The target is an ArsR-family DNA-binding transcriptional regulator from Rhodobacterales, possibly just one domain of it. The site covers several helices, their adjoining loops and a little of one strand.

Target sequence: MENSYTDLDPVFRSLADPTRRAVVQRLGRGDATISELAEPFPISLPTFLKHIASLEAAGLIETIKVGRVRTCSLRPETLGAAERWFEAQRELWRGRYARLDDLLEDMQTKEDRRT

The binder is an antibody Fv, starting as: VH: DVQLQESGPSLVKPSQTLSLTCSVTGDSIANYGWSWIRKFPGNRLEYMGYVDLQGDSGYNPSLKSRISITRDTSKNQYYLDLNSVTTEDTATYYCANGGLQYWGQGTLVTVSA VL: DIVLTQSPATLSVTPGNSVSLSCRASQSILDGLHWYQQKSHESPRLLIKAASERYSGIPSRFSGSGSGTDFTLSINSVETEDFGMYFCQQKYSEIFTFGGGTKLEIK

Structure prediction before any mutation:
């Protein structure tokens, strides 16, 4: 559990940007060139390449050169680590709700005995 | 299929503010960046500026003291305001997505007394 | 600001012949250069992105080349629908700029 937080830092840091999230979302629909990914945004080429580098360094995407063109692909296994962390937190919260339900039922039983 | 349509006055007097609206259909404007471009008589194009996904704007330095680009995601529209216009601002104005892939039809705005 | 200089300003060509249009940047812009076509009464149409990548639906007679400061749009066997204005546009600086345009007209 503690090691998950350390391994996830670059993933969360990279995804804390709406442009990078939009890129990941677009790649979920299929591979794309850097120029295709950049087209919706009024972002300079150097700035966009920094976004791509951040996503690649976080392991969220990979790039392959085909001729002079770089094609980007999503690496969905990296998102899986973040998904597993969130699910673990939800399971912890379910356990707290189950104990709260038991407590409330126990309080109701005590109230019934007083009457 | 994203579609863009400019609207606003076709005639503006000098010293007034030129205000244009771009209406976007086919997707939410919150998902993209958006740009304004104008074409002068004589076929010269000028990039005016943008509003990005965060709602932050960037402007051509030649216009920076006079220009404002904003958006309203609830109406799916974004806007151009150009203050203190002169006859030199007469141009066809285009809205486009942030990377200039999709363009509106353009609207001619004449600045004349 | 990055200045894009297009030459020639006007290019007269007989349909069926091939032409090349030049765009020169005032500094290196890597491959951050796009080409647009604008016909009379139409909006600009993206032809080539990233110096050499043909946009979807653009005929193969259009091709782009170059990097850094010198860029070329080539049209093999010009067709009558190709006449109009051609613009280069840089996407390297925070604020994009356009070249002055080349008018392609029938000879």
């Amino acid at each position: 559990m503690e090691n998950s937080y350390t391994d996830l830092d670059p993933v969360f840091r990279s995804l804390a940007d709406p442009t990078r999230r939009a890129v990941v979302q677009r790649l979920g629909r299929g591979d794309a060139t850097i120029s295709e990914l950049a087209e919706p945004f009024p972002i300079s080429l150097p700035t966009f390449l920094k976004h791509i580098a951040s996503l690649e360094a976080a392991g969220l995407i990979e790039t392959i050169k085909v001729g002079r063109v770089r094609t980007c692909s999503l690496r969905p296994e990296t998102l899986g680590a973040a998904e597993r962390w969130f699910e673990a937190q939800r399971e912890l919260w379910r356990g707290r709700y189950a104990r709260l339900d038991d407590l409330l039922e126990d309080m109701q039983t005590k109230e019934d005995r007083r009457t | 299929d994203v579609q863009l349509q400019e609207s606003g006055p076709s005639l503006v007097k000098p010293s007034q503010t030129l205000s244009l609206t771009c209406s976007v259909t086919g997707d939410s404007i919150a998902n993209y960046g958006w740009s304004w471009i104008r074409k002068f008589p004589g076929n010269r194009l000028e990039y005016m500026g943008y509003v990005d996904l965060q709602g932050d704007s960037g402007y051509n330095p030649s216009l920076k003291s006079r220009i404002s680009i904003t958006r309203d995601t609830s109406k799916n529209q974004y806007y151009l305001d150009l203050n203190s216009v002169t006859t030199e601002d007469t141009a066809t104005y285009y809205c486009a997505n942030g990377g200039l892939q999709y363009w509106g039809q353009g609207t001619l705005v004449t600045v004349s007394a | 600001d990055i200045v894009l200089t297009q030459s020639p300003a006007t290019l007269s060509v007989t349909p069926g012949n091939s032409v090349s249009l030049s765009c020169r940047a005032s500094q290196s812009i890597l491959d951050g250069l796009h080409w647009y076509q604008q016909k009379s009464h139409e909006s600009p149409r993206l032809l080539i992105k990233a110096a050499s990548e043909r946009y979807s639906g653009i005929p193969s007679r259009f091709s782009g080349s170059g990097s850094g400061t010198d860029f070329t749009l080539s049209i093999n066997s010009v067709e009558t629908e190709d006449f109009g204005m051609y613009f280069c546009q840089q996407k390297y600086s925070e604020i994009f700029t356009f070249g002055g345009g080349t008018k392609l007209e029938i000879k």

Numbering is sequential along each chain. Binder residues are marked VH or VL, and unmarked ones are the target's. Nothing here is measured in a lab: all structures and outcomes are computed. Each candidate is compared with the baseline, the best design so far.

VL p.Glu53Met may make the binder far less potent than the baseline, by prediction. This CDR-L2 glutamate hydrogen bonds to Thr33 and Ser35 and rests against Val69, while the methionine version cannot be placed reliably. Methionine could suit the valine, but it is a poor partner for hydroxyls, which suggests the polar contacts matter. The baseline stays.

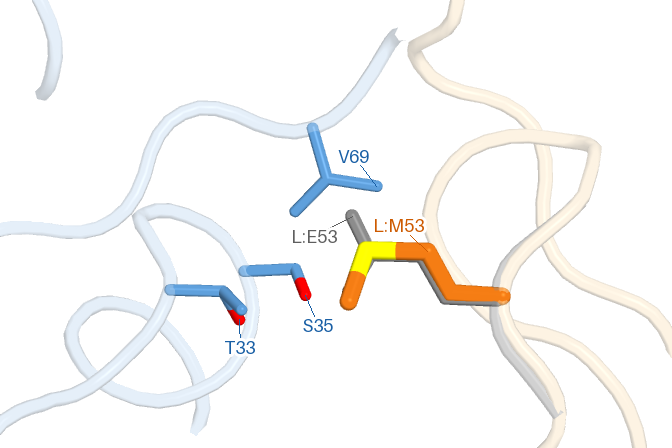
VL p.Glu53Met laid onto the baseline pose near Thr33, Ser35 and Val69, with the old side chain gray, the new one orange and target residues blue. Throughout, dashed lines are the polar contacts of just the one model drawn; the discussion ignores those that don't recur across predictions.

VH p.Gly99Asn + VL p.Ser93Gly probably leaves the binder holding on much less tightly in the model, and is dropped. VH Gly99 in CDR-H3 makes a backbone-to-backbone hydrogen bond with Glu39, whereas VL Ser93 only grazes Ser44. No dependable pose emerges. Adding a side chain where backbones meet is my suspect, though the replacements aren't separated.

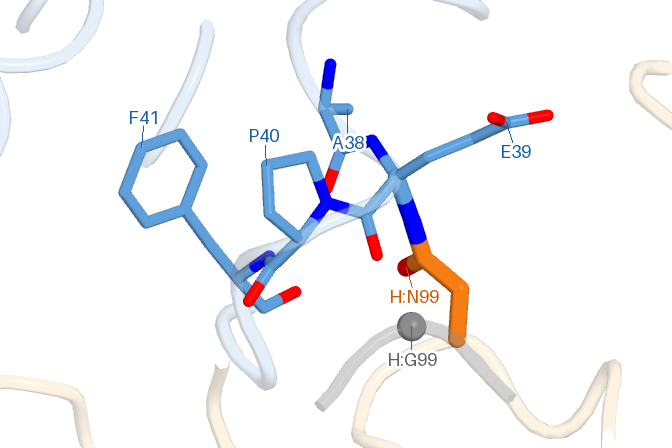
VH p.Gly99Asn beside Ala38, Glu39, Pro40 and Phe41.

For VH p.Leu100Tyr + VL p.Glu94Asp, the predicted outcome is a heavily destabilized complex, so the baseline stands. VH Leu100 only brushes Glu39, VL Glu94 only brushes Ser44, and the candidate has no trustworthy placement. Such faint contacts don't explain so large a loss. The bulkier ring or shorter acid might disturb the CDR3 loops themselves.

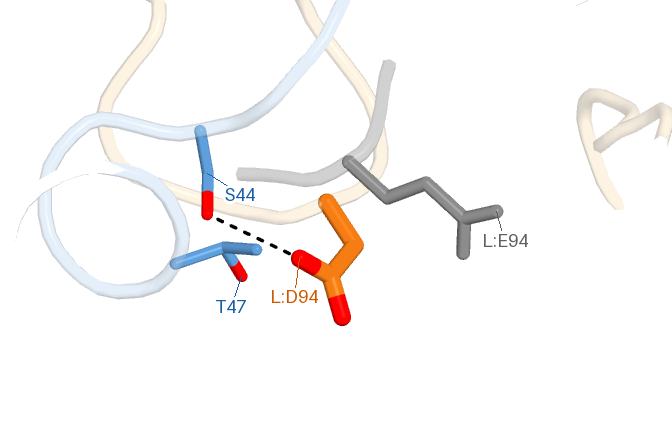
VL p.Glu94Asp near Ser44 and Thr47.

When VH p.Leu53Phe + VL p.Tyr55Arg is modeled, the complex is strongly destabilized, and neither replacement is kept. VH Leu53 in CDR-H2 nestles against Pro18 and Phe41, and VL Tyr55 in CDR-L2 skims Glu39. Arginine near an acid looks sensible on paper, but the binding geometry becomes uncertain. A rigid ring may fit the leucine's spot badly, though either change could be responsible.

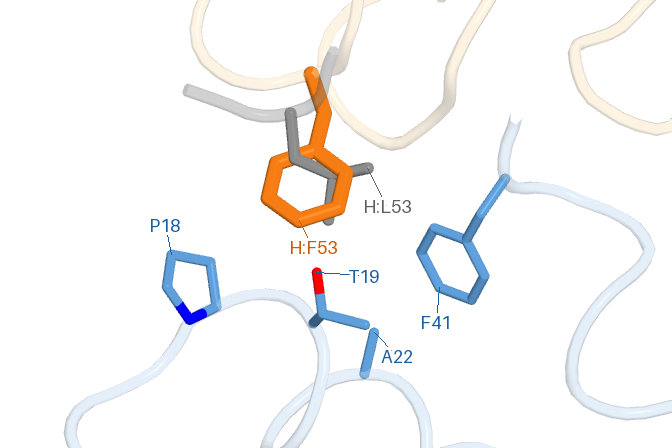
VH p.Leu53Phe among Pro18, Thr19, Ala22 and Phe41.

After VL p.Lys49Arg, the binder is predicted to bind tighter, giving a new baseline. The lysine at this framework position lies against Ser35 and Glu39 and forms a salt bridge with the latter. Arginine keeps those contacts, adds a salt bridge to Glu36 and hydrogen bonds to Ser35. Its broad guanidinium group can span neighboring acids, which plausibly helps in this setting. VL Tyr92 also gains contact with Leu45.

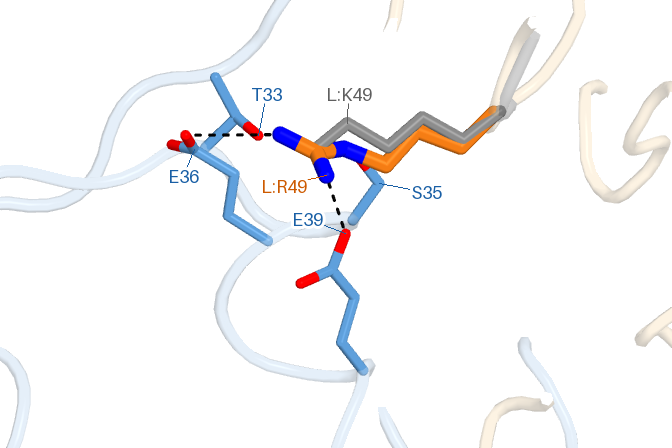
VL p.Lys49Arg facing Thr33, Ser35, Glu36 and Glu39.

The VH p.Gln54Glu + VL p.Arg49Lys change seems to hurt predicted binding, so it is discarded. Returning to lysine gives up the Glu36 salt bridge and Ser35 hydrogen bond, and VL Tyr92 loses Leu45. In CDR-H2, VH Glu54 touches Pro18 as the glutamine does, but brings a negative charge close to Asp17. Repulsion may contribute, although undoing the previous gain could be enough.

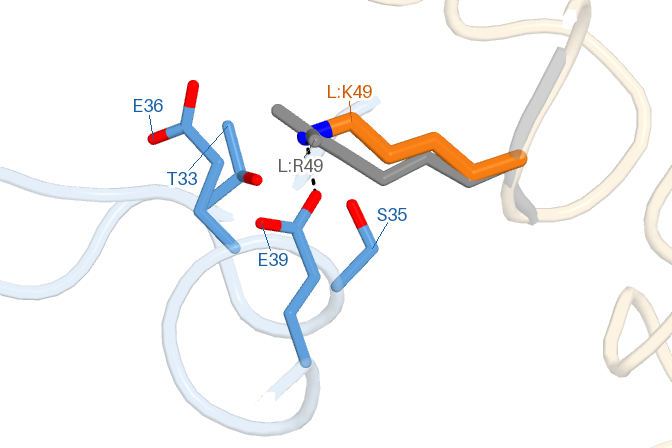
VL p.Arg49Lys with Thr33, Ser35, Glu36 and Glu39.

VH p.Gly98Phe + VL p.Tyr92Gln may cut predicted potency sharply, and the baseline is retained. VH Gly98 in CDR-H3 sits lightly along Glu39 to Pro42, while VL Tyr92 in CDR-L3 covers Leu45 and Pro46. The candidate finds no convincing arrangement. It adds a ring where space looks scarce and removes one from a nonpolar patch, and either could be costly.

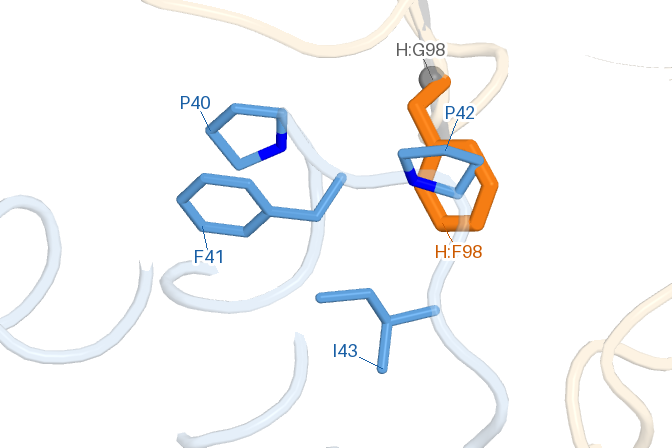
VH p.Gly98Phe laid onto the baseline pose beside Pro40, Phe41, Pro42 and Ile43.

VH p.Asn31Pro + VL p.Lys91Arg probably tightens modeled binding, and becomes the baseline. VL Lys91 in CDR-L3 hydrogen bonds to the backbones of Ala38 and Phe41, and its own backbone bonds to that of Leu45. Arginine preserves all this, also reaches the Ile43 backbone and leans on Ala38. Its extra hydrogen bond donors should suit a loop lined with carbonyls.

In CDR-H1, VH Asn31 has no consistent contact, while proline grazes Ala22 and Phe41 and may stiffen the loop. The gain belongs to the pair, and comes despite lost packing of VH Leu53 on Phe41, VL Tyr92 on Leu45 and VL Phe96 on Ile43.

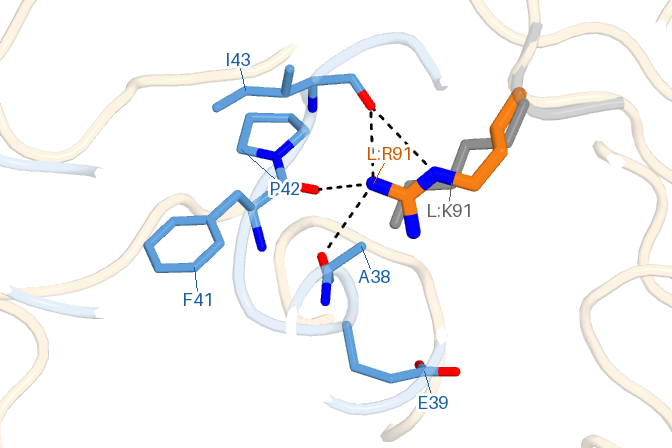
VL p.Lys91Arg alongside Ala38, Glu39, Phe41, Pro42 and Ile43.

With VH p.Pro31Ser + VH p.Gly33Thr, the computed outcome is a far less stable complex, and the candidate is set aside. VH Pro31 makes only glancing contacts, but VH Gly33 bonds backbone to backbone with Pro40. No reliable pose remains. A branched threonine could obstruct that close approach, and losing the proline may contribute.

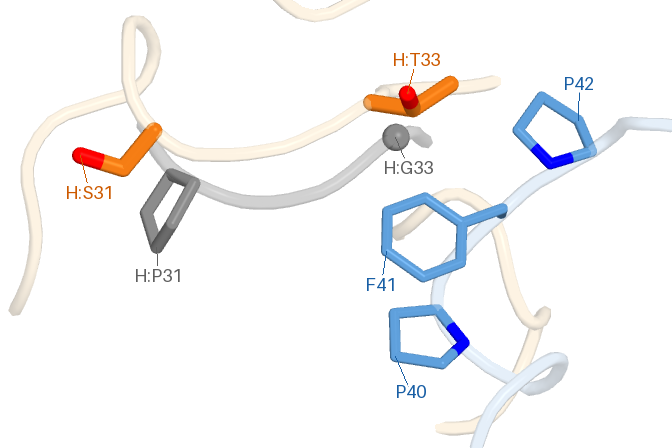
VH p.Pro31Ser + VH p.Gly33Thr near Pro40, Phe41 and Pro42.

Modeling VL p.Ser93Met + VL p.Glu94Lys destabilizes the complex, so the baseline holds. Both CDR-L3 positions only skim Ser44 before and after, with the lysine also brushing Pro42. The longer side chain and reversed charge find no real partner, but the contacts don't show why the result is worse.

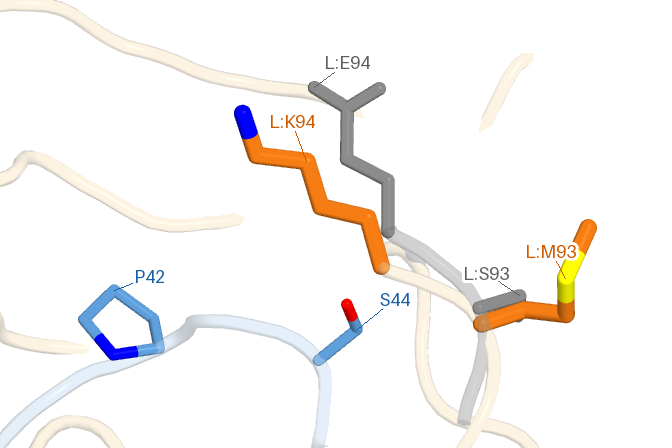
VL p.Ser93Met + VL p.Glu94Lys near Pro42 and Ser44.

After VL p.Arg49Lys alone, the binder is expected to bind about as before, and arginine stays. Lysine loses Glu36 but retains Ser35 contact and the Glu39 salt bridge, while VH Asn97 gains a hydrogen bond to the Glu39 backbone. Arginine's earlier advantage therefore appears to depend on context, and the intervening replacements may have made it less important.

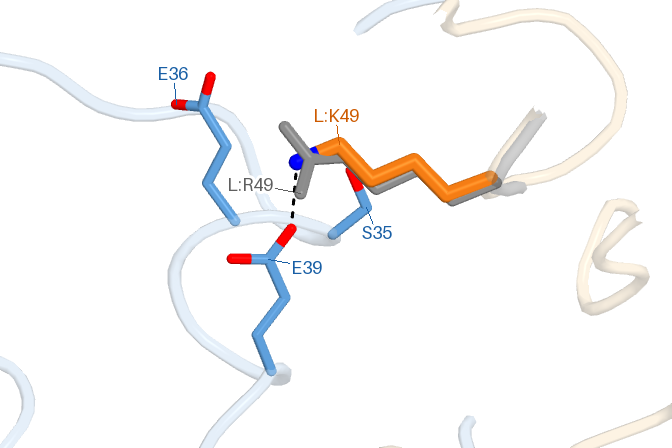
VL p.Arg49Lys opposite Ser35, Glu36 and Glu39.

The VH p.Leu100Ile + VL p.Arg49Lys change seems to do little to predicted binding, and isn't adopted. VH Leu100 has no steady contact in this baseline, and isoleucine just reaches Glu39. Here the lysine touches Ser35 but forms no salt bridge. Gains elsewhere may compensate: VH Asn97 bonds to the Glu39 backbone, VH Gly99 to the Phe41 backbone, and VL Phe96 regains Ile43.

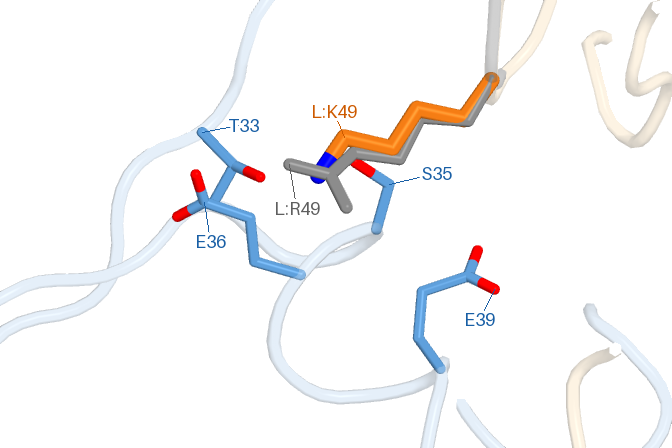
VL p.Arg49Lys shown with Thr33, Ser35, Glu36 and Glu39.

VH p.Tyr50Trp + VL p.Ser93Ile may render the binder less potent, as modeled, and is not carried forward. In CDR-H2, tryptophan rests on Pro42 just as tyrosine does, and VL Ile93 remains at the fringe of Ser44. VL Glu94 picks up contacts with Ile43 and Ser44, including a hydrogen bond, but VL Leu30 loses Leu45. The extra bulk may shift the fit unfavorably, though the contacts don't settle it.

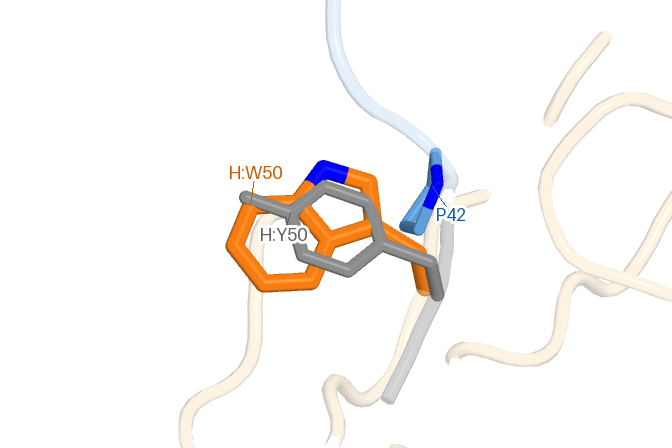
VH p.Tyr50Trp next to Pro42.

VH p.Tyr32Asp + VH p.Gly33Pro probably weakens predicted binding a great deal, leaving the baseline in place. VH Tyr32 lies against Pro40, which aspartate hardly reaches. VH Pro33 contacts Pro40, Phe41 and Pro42, but loses glycine's backbone hydrogen bond to Pro40, and proline has no amide hydrogen to donate. VH Gly99 gains a backbone bond to Pro40, apparently without making up the difference. Both candidates that replace VH Gly33 fare badly, though neither isolates it.

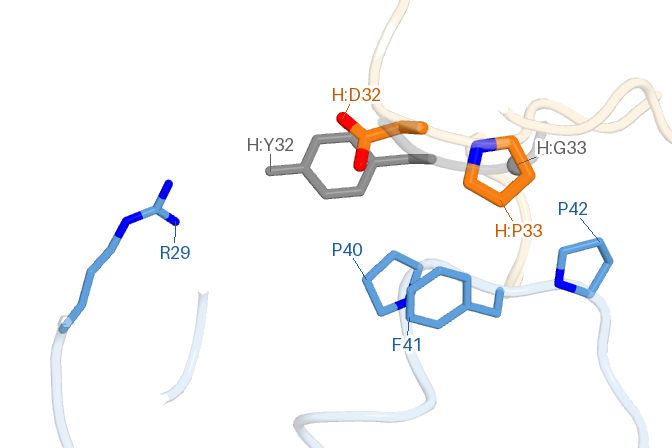
VH p.Tyr32Asp + VH p.Gly33Pro with Arg29, Pro40, Phe41 and Pro42.

For VH p.Tyr32Gly + VL p.Tyr55His, the predicted outcome is a more stable complex, and both replacements are kept. Glycine trades the ring's packing on Pro40 for faint contact with Pro40 and Phe41. VL His55 grazes Glu39, where tyrosine has no lasting contact in this baseline. The clearer gains are nearby: VH Pro31 settles on Ala22, VH Asn97 bonds to the Glu39 backbone, and VH Gly98 pairs with the Pro40 backbone. Removing bulk may let the VH loops sit closer, although the histidine could share the credit.

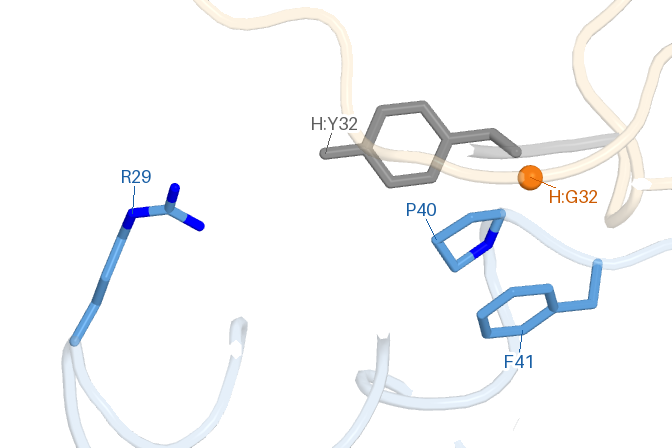
VH p.Tyr32Gly near Arg29, Pro40 and Phe41.

That candidate is the best overall, with a confidently modeled interface and far better predicted binding than the start. It carries VH p.Asn31Pro + VH p.Tyr32Gly + VL p.Lys49Arg + VL p.Tyr55His + VL p.Lys91Arg.

Final sequence: VH: DVQLQESGPSLVKPSQTLSLTCSVTGDSIAPGGWSWIRKFPGNRLEYMGYVDLQGDSGYNPSLKSRISITRDTSKNQYYLDLNSVTTEDTATYYCANGGLQYWGQGTLVTVSA VL: DIVLTQSPATLSVTPGNSVSLSCRASQSILDGLHWYQQKSHESPRLLIRAASERHSGIPSRFSGSGSGTDFTLSINSVETEDFGMYFCQQRYSEIFTFGGGTKLEIK

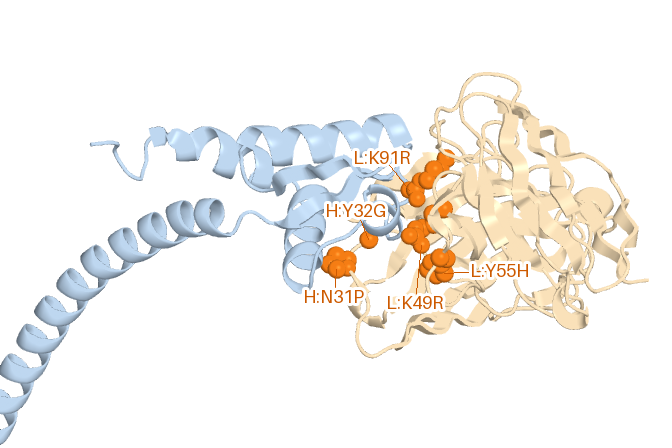
The whole final complex, with the target pale blue, the binder pale orange and side chains that differ from the start as orange spheres.

The predictions favor a binder that fits closely along the target's backbone from Ala38 to Leu45. That means glycine at VH 33, 98 and 99, VH Asn97 bonding to the Glu39 backbone, and a long hydrogen bond donor such as arginine at VL 91. Proline at VH 31 and glycine at VH 32 suit this arrangement, each tested as part of a pair.

On the polar side, they favor VL Glu53 for Thr33 and Ser35, with VH Gln101 meeting Glu39. VL 49 faces Glu36 and Glu39, and arginine there matches or beats lysine depending on context. The nonpolar surface is covered by VH Leu53 and Gln54 at Pro18, VH Tyr50 and VL Phe96 around Pro42, VL Leu30 at Leu45, and VL Tyr92 at Pro46.

The clearest thing to avoid is methionine in place of VL Glu53. Paired replacements also argue, less directly, against filling the glycine positions, enlarging VH 50, VH 53 or VL 93, and putting an acid near Asp17.